Engineer: The target is the DUF3253 domain-containing protein from Hyphomicrobiales.
Target sequence: MSKNATPEELEAAMLSLLEERGPGRTIGPADVAQAIGGNQPEGWGPLMQPVRKVAVRLMKEGRIVILRKGRPVDPDDFRGTYRLALSPIPDPPG
Starting binder: SDDEEEKQELLQMINAFEKVVAASANGDRSELVSILKNLRNAYLGYIGPEPNPDSPFGVTDEQIDNMSEEELRAYIQAFLDAMKAEYDAQ

Computed backbone of the complex, before any changes:
């Protein structure tokens, strides 16, 4: 049972799914978990906590936002269902 | 809407685990252990930890491994009930 996905694999899947949806759209954490662990709960369920940790890290890095009811969360202290989105486009360099 | 997508994702998780639990009605203890660990992980990953330290939702692998079959079924139901309560509160 391949349920020990690395943080790097989860990050790549998360960002790939967000890029596929495009700016202004969201994905759920279960979409990421299912992309790696498959469509059965025994595959994706164990990945839900690792996905949350990756999302928190990426938000702190400014690469994504975690949203509840369309509003950004405090990545150090939030509870309840959430969605993920690409961060707003940063100012272009130079 | 994003609110509706949050609700639908949670509902899909509830339904998926209810199907697994229903299929395990005659399952042995090791199957229930796996279900509870997966359900806990899904709950903590999507809903998150409870602020109350006496909450059953922070149960460890070691605690789960030592539960009776009756305790496993009770905890599984408690997690499902908590997910449904979160869904109803949306």
């Amino acid at each position: 049972m391949s349920k020990n996905a690395t943080p790097e694999e989860l990050e790549a899947a998360m960002l790939s799914l967000l890029e596929e949806r495009g700016p202004g759209r969201t994905i759920g954490p279960a979409d990421v978990a299912q992309a790696i662990g498959g469509n059965q709960p025994e595959g994706w369920g164990p990945l839900m906590q690792p996905v949350r940790k990756v999302a928190v890290r990426l938000m702190k890095e400014g690469r994504i936002v975690i949203l509840r009811k369309g509003r950004p969360v405090d990545p150090d202290d939030f509870r309840g269902t959430y969605r993920l989105a690409l961060s707003p486009i940063p100012d272009p360099p130079g | 809407s994003d609110d509706e997508e949050e609700k639908q994702e949670l509902l899909q998780m509830i339904n998926a685990f209810e199907k697994v639990v229903a299929a395990s009605a005659n399952g042995d203890r090791s199957e229930l252990v796996s279900i509870l660990k997966n359900l806990r992980n899904a709950y903590l990953g999507y809903i998150g930890p409870e602020p109350n330290p006496d909450s059953p939702f922070g149960v460890t692998d070691e605690q789960i491994d030592n539960m009776s079959e009756e305790e496993l079924r009770a905890y599984i139901q408690a997690f499902l009930d908590a997910m449904k309560a979160e869904y109803d509160a949306q």
The structures are computer models, and every verdict on binding is a prediction drawn from the modelled interface, not a laboratory measurement.

Engineer: Take Y46S + P49D first. What do the old residues touch, and how does the variant fare?

Analyst: Y46, on the binder's helix 2, lies against target residues P29, M48, T81 and Y82. P49, in the loop just after, only grazes target R79. The variant is predicted to bind worse, so the parent sequence stays. D49 gains a salt bridge with R79, but S46 keeps only faint contact with the target. Probably serine is too small to replace tyrosine's broad aromatic surface, and the new charge pair doesn't make up for it.

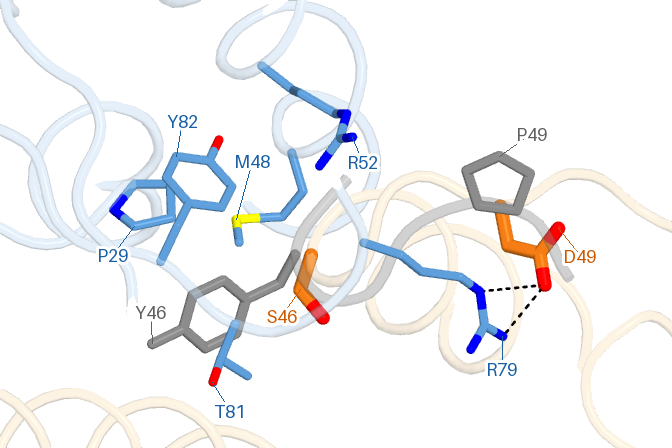
Y46S + P49D beside target residues P29, M48, R52, R79, T81 and Y82, with the old side chains gray, the new ones orange and the target's blue. These views use one predicted model apiece and draw its polar contacts as dashes; the description keeps to bonds found in a majority of the models.

Engineer: Next is F17L + P51D. Is the aromatic ring at 17 needed?

Analyst: F17, on helix 1, sits against P41 and W44 on a target helix, while P51, in a binder loop, has slight contact with R79. This variant is predicted to bind about as well as the parent sequence, which is kept. L17 still reaches W44 but loses P41, and D51 makes no steady contact. Leucine is also greasy, which may be why the swap is tolerated here.

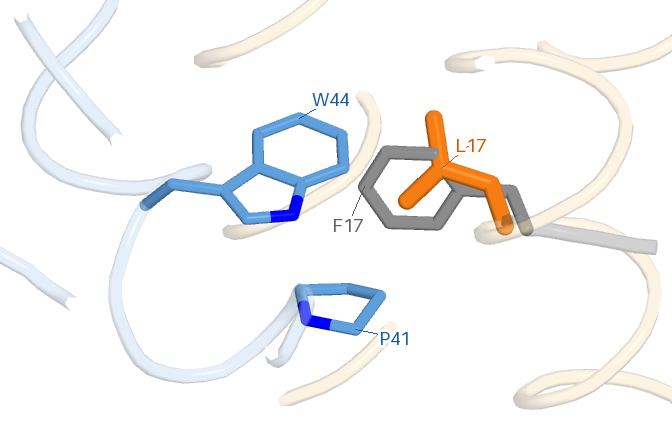
F17L beside target residues P41 and W44.

Engineer: What about E9V + L44A, which trims one side chain on each helix?

Analyst: E9, on helix 1, touches G28 and A30, and its side chain hydrogen-bonds to the backbone of A30. It also forms a salt bridge with R83, though it sits near D31, which is also negative. L44, on helix 2, rests on Q49. The variant is predicted to bind far worse and is dropped. V9 only brushes A30, while A44 still meets Q49. Valine can't form the polar links that glutamate made, a likely part of the loss, though the two mutations aren't separated.

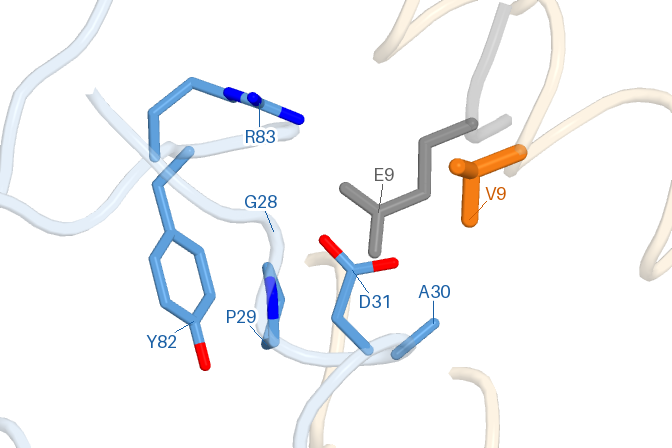
E9V beside target residues G28, P29, A30, D31, Y82 and R83.

Engineer: Then M13P + F17L, both on helix 1.

Analyst: M13 lies against W44 and M48, one stretch of helix before F17 with its P41 and W44 contacts. The prediction is much worse binding, and the parent sequence is unchanged. P13 keeps W44 but not M48, L17 has no steady contact, and E6 loses its hydrogen bond to the backbone of K69. Proline disrupts helices, so a disturbed helix 1 is a plausible cause.

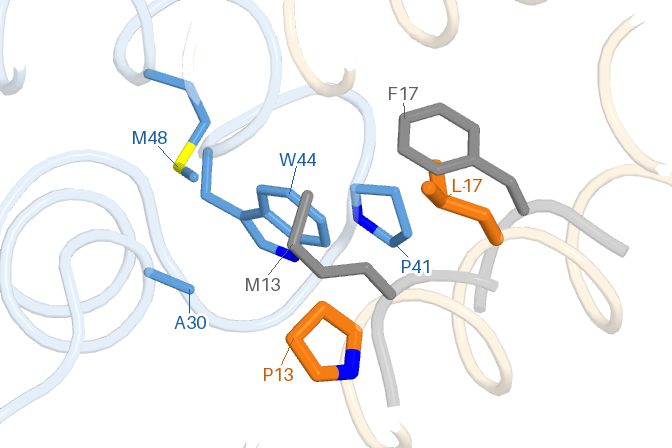
M13P + F17L beside target residues A30, P41, W44 and M48.

Engineer: Position 9 again, with something large: E9W + V20F.

Analyst: E9 has the contacts already described, with G28, A30, D31 and R83. V20, farther along helix 1, touches P41. This one is predicted to bind worse, and it isn't carried forward. W9 lies against A30 and D31, and F20 reaches both P41 and E42, so there is no shortage of contact. What goes missing is E9's salt bridge with R83 and its hydrogen bond to A30. Bulk probably doesn't replace those polar links.

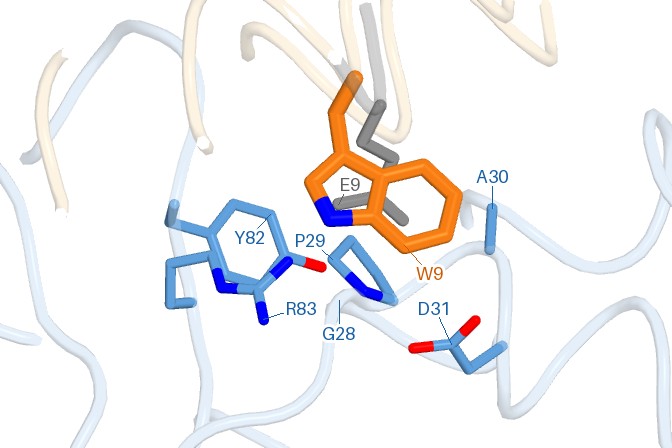
E9W beside target residues G28, P29, A30, D31, Y82 and R83.

Engineer: D3E + L10G looks mild at one end and drastic at the other.

Analyst: D3, near the start of helix 1, rests on K69, and L10, two turns on, covers T81. The variant is predicted to bind worse than the parent sequence, which remains in place. E3 keeps the negative charge but has only slight contact with K69, and G10 has no steady contact. Glycine has no side chain to cover T81 and also loosens helices, so L10G may contribute, but the pair can't be split.

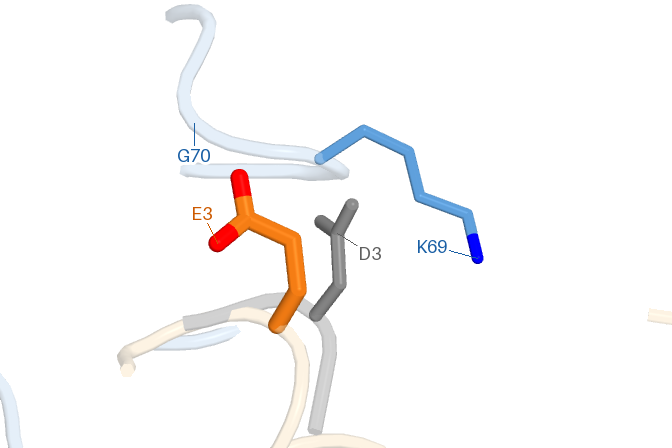
D3E beside target residues K69 and G70.

Engineer: Can A16M + E50Q fill space on helix 1 while removing a charge from the loop?

Analyst: A16 just reaches P41 and W44, and E50 forms a salt bridge with R79. Binding is predicted to be worse, so both mutations are set aside. M16 does press more fully on P41 and W44, and Q50 still hydrogen-bonds to R79. Losing the negative charge opposite an arginine is one possible reason; the extra methionine contact evidently isn't enough to offset whatever is lost.

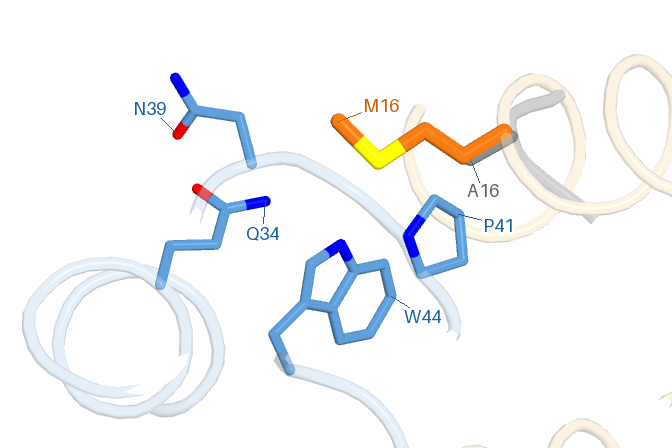
A16M beside target residues Q34, N39, P41 and W44.

Engineer: E6L + E9L replaces two acids on helix 1 with leucine.

Analyst: E6 touches R68, T81, Y82 and R83, and hydrogen-bonds to T81 and to the backbone of K69. E9 bonds to A30 and R83 as before. The variant is predicted to bind far worse, leaving the parent sequence as it was. L6 retains only T81, and L9 turns up against W44 instead. Leucine can neither pair with the target's basic residues nor hydrogen-bond, which likely hurts in this polar, positively charged area.

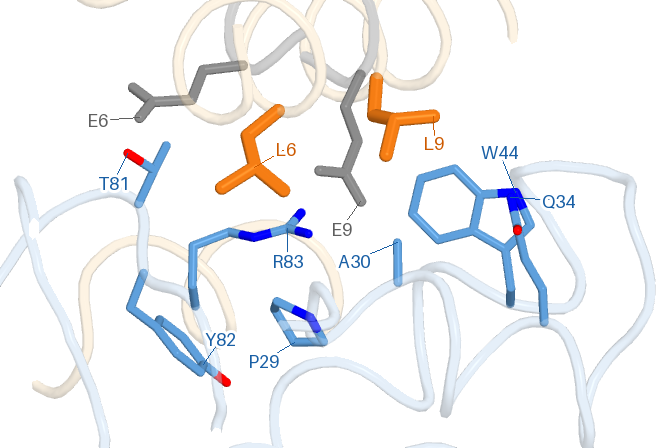
E6L + E9L, with the old binder laid onto the new pose, beside target residues P29, A30, Q34, W44, T81, Y82 and R83.

Engineer: F17L returns, now paired with L44F.

Analyst: F17 meets P41 and W44; L44 meets Q49. Worse binding is predicted, and the parent sequence holds. L17 keeps W44 alone. F44 still covers Q49 and its backbone gains a hydrogen bond to R52, but the neighbouring G45 loses its own backbone bond to R52, and I47 loses R79. Since F17L was neutral alongside P51D, the larger ring at 44 is a reasonable suspect, though not a proven one.

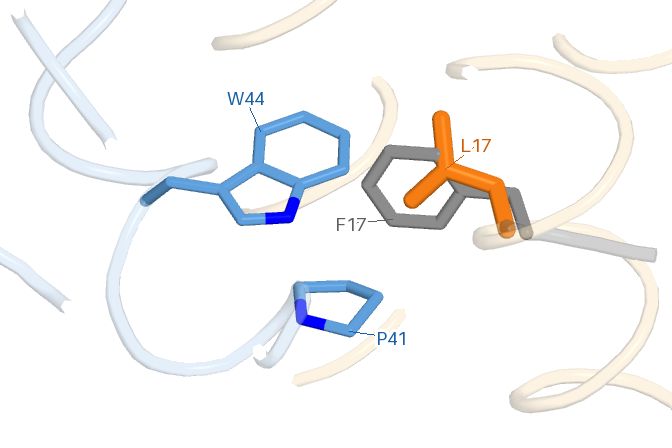
F17L beside target residues P41 and W44.

Engineer: Now E9Q + I47L, two conservative changes.

Analyst: E9 has its A30 and R83 bonds and the uneasy closeness to D31. I47, near the end of helix 2, touches R79 and G80 and pairs with G80 backbone to backbone. This variant is predicted to bind better, and it becomes the parent sequence. Q9 keeps G28 and A30, gives up the salt bridge with R83, and hydrogen-bonds to D31. L47 keeps the G80 pairing and touches T81 rather than R79. Removing the repulsion between E9 and D31 probably helps, but I47L may share the credit.

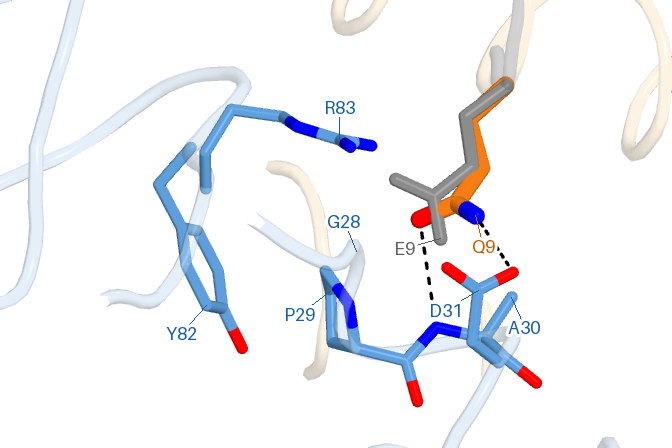
E9Q beside target residues G28, P29, A30, D31, Y82 and R83.

Engineer: On that new parent sequence, what does E5L + Y46Q do?

Analyst: E5, on helix 1, hydrogen-bonds to T26 and forms a salt bridge with R83. Y46 covers P29, M48, T81 and Y82. The variant is predicted to bind worse and goes no further. L5 still lies against R83 but without the charge pair, and Q46 keeps only M48 and T81. Both the lost charge and the lost aromatic surface could matter.

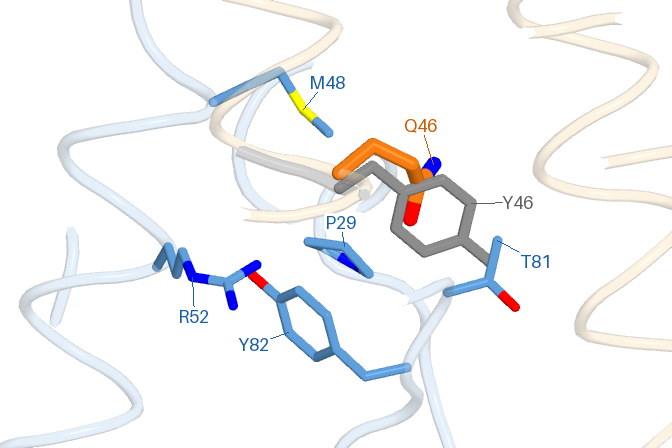
Y46Q beside target residues P29, M48, R52, T81 and Y82.

Engineer: And L44S + G48W, at the end of helix 2 and into the loop?

Analyst: L44 rests on Q49, and its backbone hydrogen-bonds to R52, as does the backbone of G48. The prediction is far worse binding, with no change of parent. S44 has only weak contact with Q49 and R52, while W48 lies against R79 and no longer bonds to R52. A bulky tryptophan in place of glycine may well push this close-fitting stretch away.

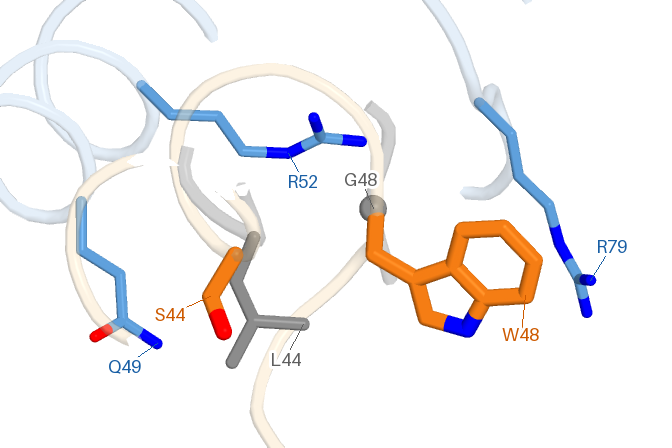
L44S + G48W beside target residues Q49, R52 and R79.

Engineer: Q9E + Y46Q puts the original acid back at 9.

Analyst: Q9 touches G28 and A30 and hydrogen-bonds to D31 and to the backbone of A30; Y46 has its four usual neighbours. This is predicted to bind far worse, so Q9 and Y46 both stay. E9 regains the salt bridge with R83 but again sits close to D31's like charge, and Q46 holds only M48. Repulsion at 9 and lost surface at 46 are both plausible causes.

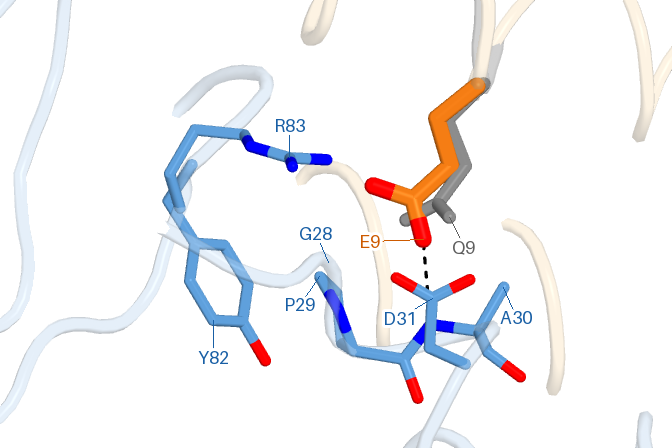
Q9E beside target residues G28, P29, A30, D31, Y82 and R83.

Engineer: A16Y + Y46Q moves a tyrosine's bulk from one helix to the other.

Analyst: A16 has faint contact with P41 and W44, against Y46's broad contact with P29, M48, T81 and Y82. Much worse binding is predicted, and the parent sequence stands. Y16 covers P41 and E42, Q46 is left with M48, and E5 loses both T26 and R83. The large side chain at 16 may shift helix 1, at a cost to E5.

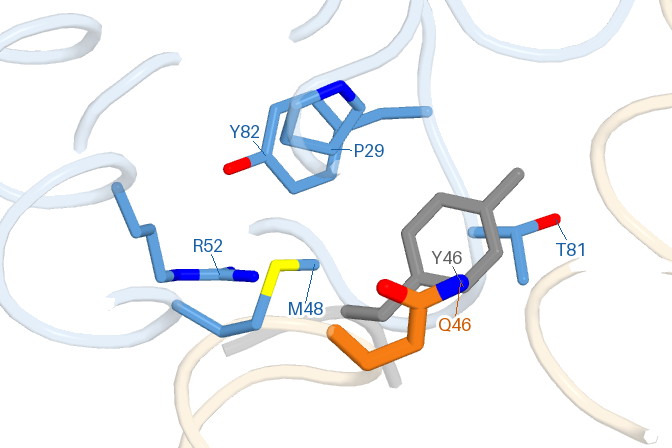
Y46Q beside target residues P29, M48, R52, T81 and Y82.

Engineer: N41D + G58N?

Analyst: N41, on helix 2, touches P46 and hydrogen-bonds to Q49. G58, in a loop, has no steady contact with the target. The variant is predicted to bind better and is the new parent sequence. D41 keeps both of N41's contacts, N58 still touches nothing, and E6 gains a salt bridge with K69. The contacts don't really explain the gain, and neither mutation can claim it alone.

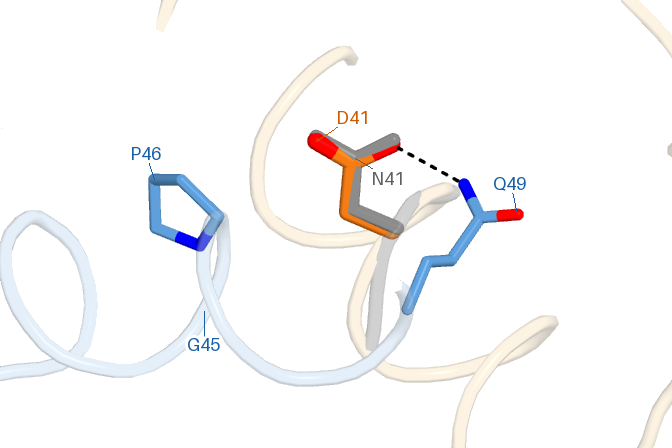
N41D beside target residues G45, P46 and Q49.

Engineer: From there, E6Y + F17L.

Analyst: E6 now has a salt bridge with K69, a hydrogen bond to T81, and contact with Y82 and R83. F17 sits on P41 and W44. The variant is predicted to bind far worse and is rejected. Y6 keeps only T81, and L17 has no steady contact. Tyrosine carries no negative charge to offer K69, a likely part of the loss.

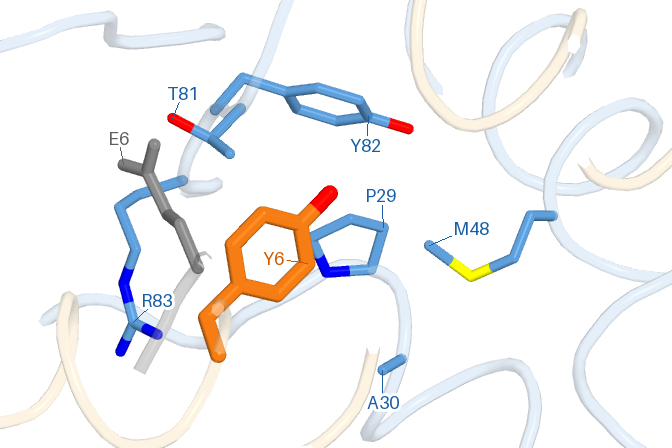
E6Y + F17L at position 6, with the old binder laid onto the new pose, beside target residues P29, A30, M48, T81, Y82 and R83.

Engineer: Which sequence is the best of them all?

Analyst: The parent sequence left standing, which carries E9Q + I47L + N41D + G58N and is predicted to bind far better than the starting binder.
Final binder: SDDEEEKQQLLQMINAFEKVVAASANGDRSELVSILKNLRDAYLGYLGPEPNPDSPFNVTDEQIDNMSEEELRAYIQAFLDAMKAEYDAQ

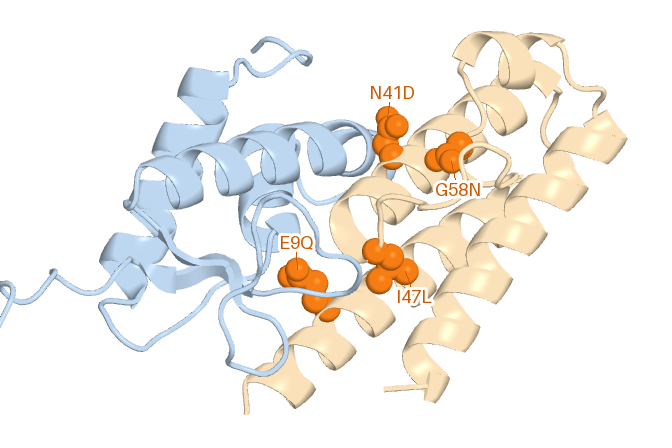
The whole final complex, target pale blue and binder pale orange, with the side chains that differ from the start (Q9, D41, L47 and N58) as orange spheres.

Engineer: So what does this target want from a binder?

Analyst: The predictions favor acids on helix 1 facing the target's basic residues: D3 and E6 for K69, E5 for R83. Both replacements of E6, leucine and tyrosine, fall in much weaker variants, though each has a partner mutation. Position 9 is different. With D31 close by, neutral, polar glutamine looks best, while valine, tryptophan and leucine all appear in losing variants.

Farther along helix 1, the target's P41, W44 and M48 want greasy side chains: M13, F17 and V20. Leucine at 17 is tolerated once but never appears in a better variant, and proline at 13 is best avoided. Filling out A16 adds contact without a predicted gain.

On helix 2, Y46 deserves the most protection: serine and glutamine lose every time, always with a partner mutation. L44 is best left alone, since alanine, serine and phenylalanine all sit in weaker variants. Leucine suits 47 and aspartate suits 41, with their shares of the credit unsettled. Glycine at 45 and 48 lets the backbone meet R52, so bulk there is a risk. Above all, added contact or one new salt bridge doesn't reliably repay the loss of an established one.